Side-chain replacements in a nanobody directed at an Acidobacteriota peroxiredoxin

The target is a peroxiredoxin from Acidobacteriota, with the sequence: MVFFGMQKLKRMAIALTIASSFGVLTSEVAHAQQNVHAVIVAKADRKPAPHFDLVAADGKTVQVSNYRGKVVLLNFWATKCGGCILEIPSFMELQQTYGKNGFTAVGISADIPYEGLKSPDEAWGLVRPFMASHKLNYPILMGDDKVVDAYGFPSYPATYLIDRSGKIAATYVGVVSKDDVEANIKILLAEH

The starting nanobody, numbered sequentially along its chain, is the first reference: EVQLVESGGGVVQPGGSLRLSCVASRIIVRRNMMAWYRQTPGNQRDWLATILPGGRLKYADSVKGRFTVSRDNAKNTVYLQMNSLRPEDTALYYCRDDDNGYWGQGTLVTVSS

All structures and effects on binding are computed estimates that have not been tested experimentally.

For p.Met33Phe, the predicted binding verdict is strongly unfavorable. In the reference, this CDR1 methionine rests against target Tyr114 and Tyr156, whereas the variant cannot be placed reliably on the target. A rigid phenyl ring may fit poorly where a flexible chain can adapt to the two tyrosines.

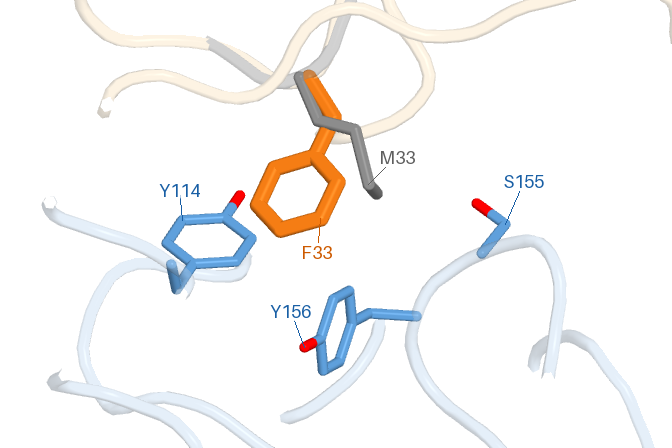
The p.Met33Phe variant laid onto the earlier pose, with the old side chain gray, the new one orange, and target Tyr114, Ser155 and Tyr156 blue. Here and below, any dashes link polar atoms that lie close in one sampled model; the description keeps to bonds found in a majority of the models.

With p.Leu52Gln, predicted affinity worsens. Binder Leu52, in CDR2, lies against the same two target tyrosines, and with glutamine the binding arrangement becomes uncertain. A polar amide is plausibly a poor substitute for a hydrocarbon surface against these rings.

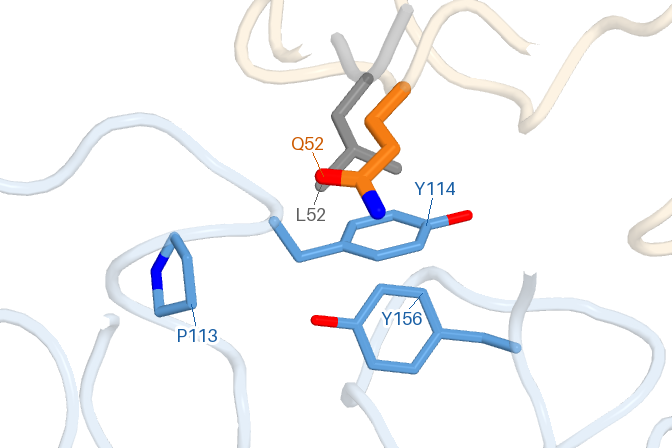
Replacement p.Leu52Gln beside target Pro113, Tyr114 and Tyr156.

The p.Arg30Lys variant is computed to be inconsequential. The CDR1 arginine only grazes target Glu115, and the lysine makes no lasting contact as the binder repositions. The positive charge is preserved and there is little to lose, so the reference stands.

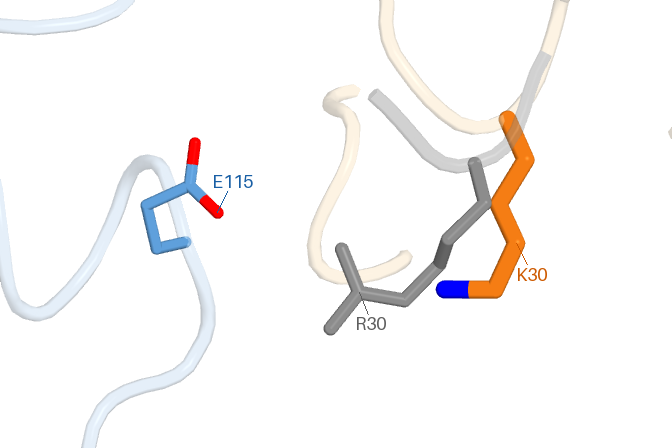
Replacement p.Arg30Lys near target Glu115.

For p.Leu52Ile, the modeled verdict is unfavorable. The leucine's contacts with target Tyr114 and Tyr156 again give way to an unresolved complex. Isoleucine is equally large and hydrophobic but branches closer to the backbone, which suggests that shape matters here as well as nonpolar character.

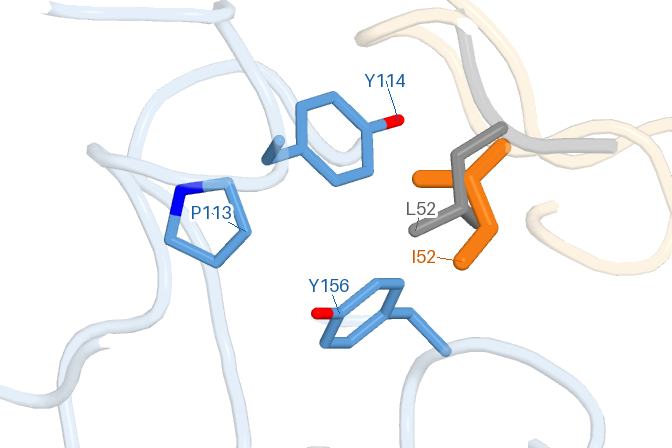
Replacement p.Leu52Ile beside target Pro113, Tyr114 and Tyr156.

Under p.Gly54Ala, expected affinity falls. The backbone of this CDR2 glycine forms a hydrogen bond with the backbone of target Tyr114, while the variant yields no dependable binding geometry. The methyl group may disturb that close approach without offering enough surface to compensate.

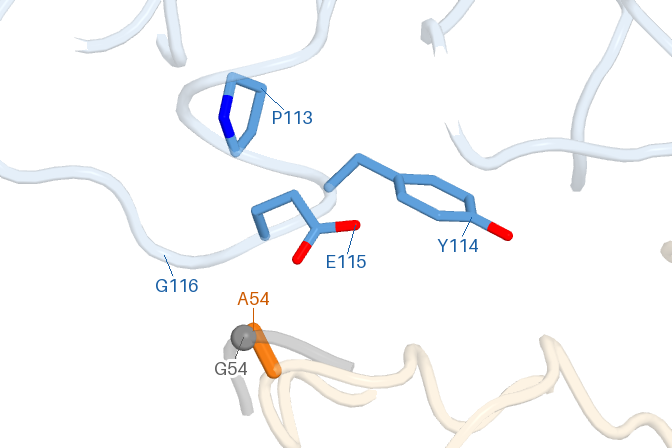
Replacement p.Gly54Ala beside target Pro113, Tyr114, Glu115 and Gly116.

The p.Met33Gln variant is predicted to be highly beneficial and becomes the reference. Like methionine, glutamine touches target Tyr114 and Tyr156, but it also reaches Ser155 and forms a hydrogen bond with the Tyr156 backbone. The binder settles differently, bringing its Asp98 against target Ser155. Unlike phenylalanine, glutamine keeps a slender, flexible chain, and its polar tip probably helps by satisfying a target backbone group.

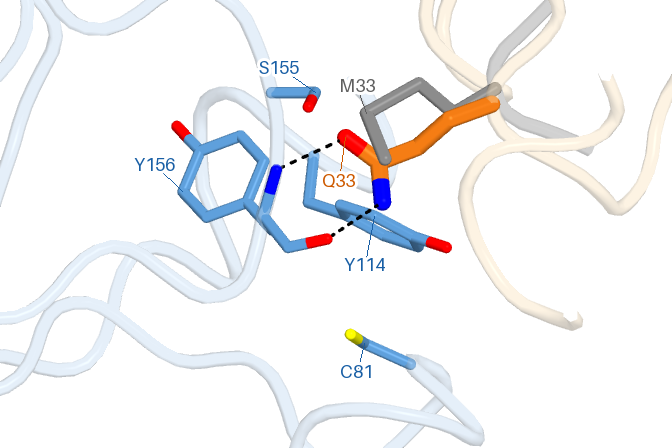
Replacement p.Met33Gln among target Cys81, Tyr114, Ser155 and Tyr156.

For p.Pro53Asn, the computed verdict is markedly unfavorable. The CDR2 proline sits against target Tyr114, and asparagine keeps that contact while adding a hydrogen bond to Glu115. As the binder moves, its Tyr102 also meets target Ala30 and His31. These gains do not explain the decline, which may reflect the loss of proline's restraint on the loop.

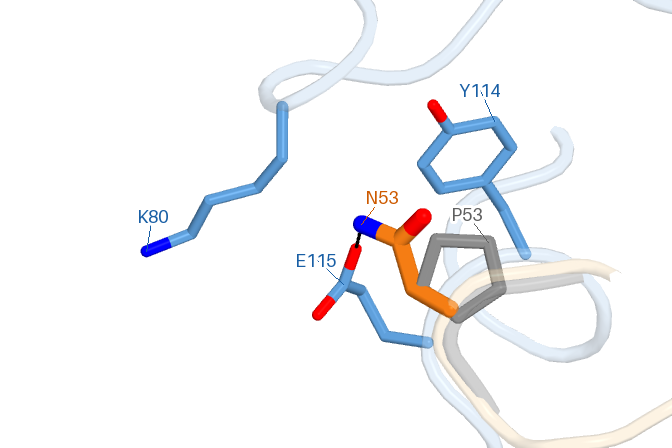
Replacement p.Pro53Asn near target Lys80, Tyr114 and Glu115.

With p.Pro53Phe, predicted affinity drops sharply. Phenylalanine touches target Glu115 as well as Tyr114, with the binder in an altered position. A polar and an aromatic replacement thus both add contacts and both fare much worse, consistent with proline serving to hold CDR2 in shape.

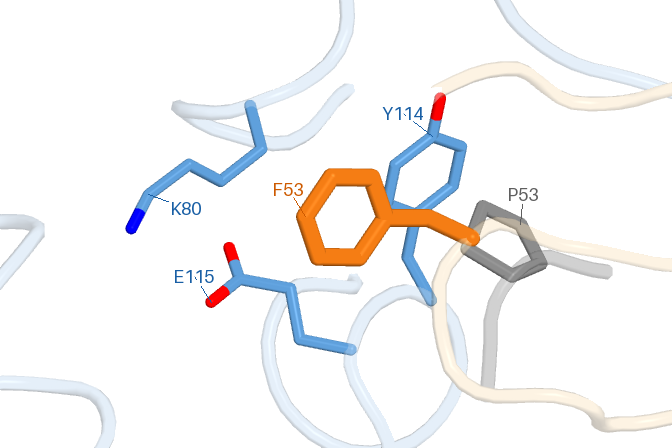
Replacement p.Pro53Phe near target Lys80, Tyr114 and Glu115.

The p.Thr50Gln variant is modeled as detrimental. Either residue at this CDR2 position forms a hydrogen bond with the backbone of target Pro154, but the longer glutamine apparently displaces the binder in doing so. Binder Gln33 loses its contact with target Ser155, Lys58 no longer rests on Pro154, and Asp98 gives up a hydrogen bond to Ser155.

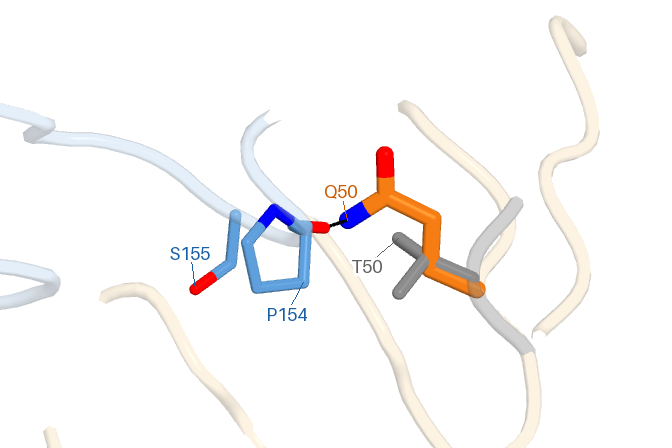
Replacement p.Thr50Gln beside target Pro154 and Ser155.

For p.Gly101Phe, the predicted verdict is neutral, and the reference is retained. The CDR3 glycine only brushes the target's Gln33, whereas phenylalanine lies against that residue, Gly83, Leu86 and Val175. However, the binder moves, and its own Gln33 and Asp98 lose their contacts with target Ser155, including the aspartate's hydrogen bond. The new, largely nonpolar contacts seem to be offset by these losses.

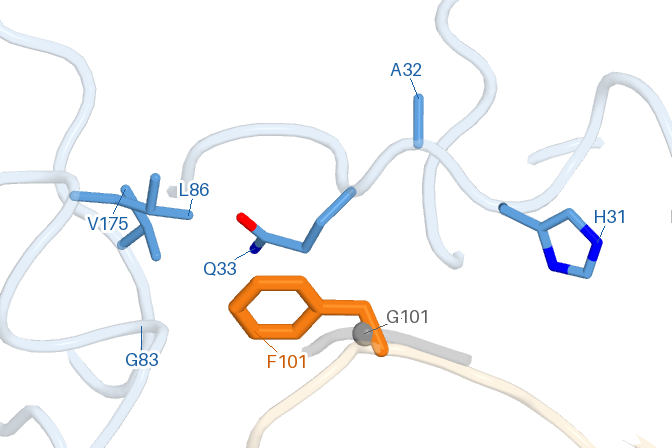
Replacement p.Gly101Phe among target His31, Ala32, Gln33, Gly83, Leu86 and Val175.

With p.Asn100Gly, expected affinity improves, and this variant is carried forward as the reference. The CDR3 asparagine skims target Ala32 and Gln33, and the glycine, in a somewhat different binding position, skims only the latter. No new contact accounts for the gain, though glycine may let the loop adopt a less strained conformation.

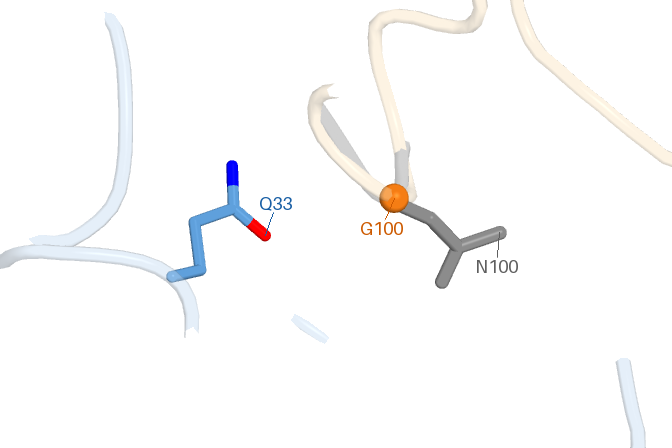
Replacement p.Asn100Gly near target Gln33, with the old binder laid onto the new pose.

The p.Gly54Tyr variant is computed to be beneficial and takes over as the reference. The backbone hydrogen bond to target Tyr114 is exchanged for contacts with Lys80, Tyr114 and Glu115. In the adjusted complex, binder Arg56 gains contact with target Gly116, while binder Gln33 parts from Tyr114. The broad ring may repay the lost bond as alanine's methyl could not, although alanine was tested against an earlier reference.

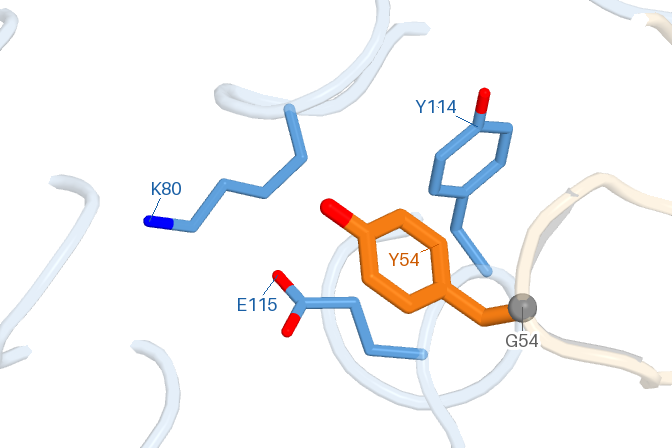
Replacement p.Gly54Tyr beside target Lys80, Tyr114 and Glu115, with the old binder laid onto the new pose.

For p.Gly101Asn, the modeled verdict is neutral, and the replacement is not kept. The binder reorients, and glycine's faint contact with target Gln33 gives way to no persistent contact at all. Together with the phenylalanine result, this suggests a tolerant position that contributes little.

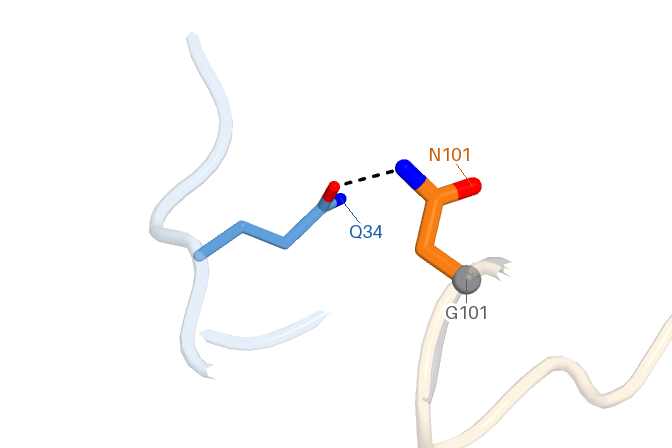
Replacement p.Gly101Asn near target Gln34, with the old binder laid onto the new pose.

Under p.Asp98Asn, predicted affinity rises, making this variant the reference. Aspartate and asparagine at this CDR3 position both touch target Ser155 and form a hydrogen bond with it, so although the binder moves, the contacts do not explain the difference. A neutral amide may be less costly than a carboxylate to withdraw from water.

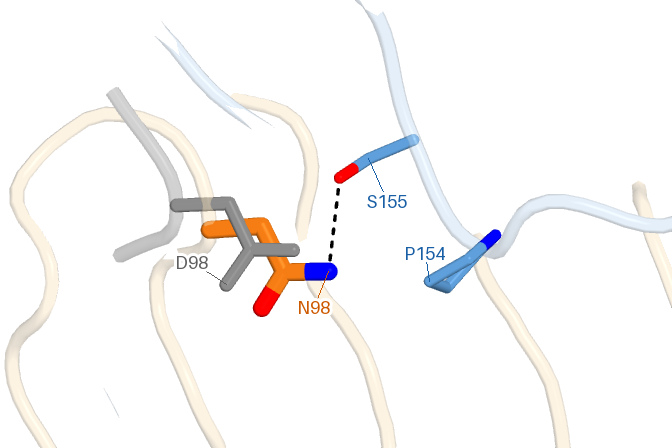
Replacement p.Asp98Asn beside target Pro154 and Ser155.

The p.Asp99Tyr variant is predicted to be detrimental. In the reference, this CDR3 aspartate has only marginal contact with target Gln33 and Tyr156. Tyrosine forms a hydrogen bond with target Gln33 and leans against Gly83, which leaves the decline unexplained by its contacts. The accompanying movement of the binder to accommodate the ring may cost more than it gains.

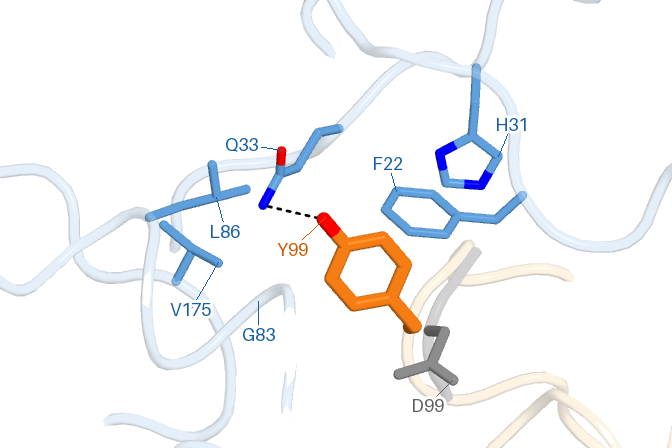
Replacement p.Asp99Tyr among target Phe22, His31, Gln33, Gly83, Leu86 and Val175, with the old binder laid onto the new pose.

The best design overall is p.Met33Gln + p.Gly54Tyr + p.Asp98Asn + p.Asn100Gly, which has a confidently modeled interface and is predicted to bind far better than the starting nanobody. Its sequence is: EVQLVESGGGVVQPGGSLRLSCVASRIIVRRNQMAWYRQTPGNQRDWLATILPYGRLKYADSVKGRFTVSRDNAKNTVYLQMNSLRPEDTALYYCRDNDGGYWGQGTLVTVSS

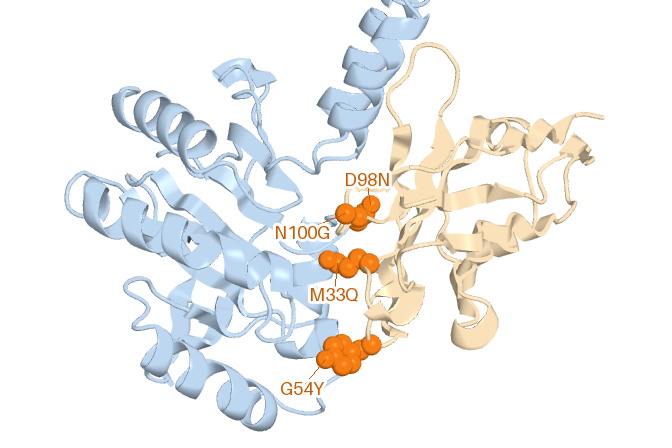
The final complex, with the target pale blue, the binder pale orange and the side chains that differ from the start as orange spheres.

The predictions favor a binder that engages two stretches of the target, Ile112 to Gly116 and Phe153 to Tyr156. At the first, they favor leucine at binder position 52, bridging target Tyr114 and Tyr156, a rigid proline at 53, and a tyrosine at 54 that covers target Lys80, Tyr114 and Glu115. Binder Arg56 adds hydrogen bonds to the Ile112 and Pro113 backbone and a salt bridge to target Asp145.

At the second stretch, the predictions favor well-placed hydrogen-bonding side chains: a flexible glutamine at binder position 33 for the Tyr156 backbone, a short threonine at 50 for the Pro154 backbone, and a neutral asparagine at 98 for Ser155. Binder Lys58 bonds to the backbone of target Phe153, framework Trp47 rests against Pro154, and Tyr102 meets His31 outside both stretches. These three residues and Arg56 were never varied, so their importance is inferred from contacts alone.

Within CDR3, the models prefer glycine at position 100 and are indifferent to the replacements tried at 101, as they are to lysine at CDR1 position 30. They disfavor phenylalanine at 33, a longer chain at 50, glutamine or isoleucine at 52, loss of the proline at 53, alanine at 54 and tyrosine at 99. Additional contacts alone are a poor guide, and the predictions appear to reward them only when loop shape and the bonds along target Pro154 to Tyr156 are preserved.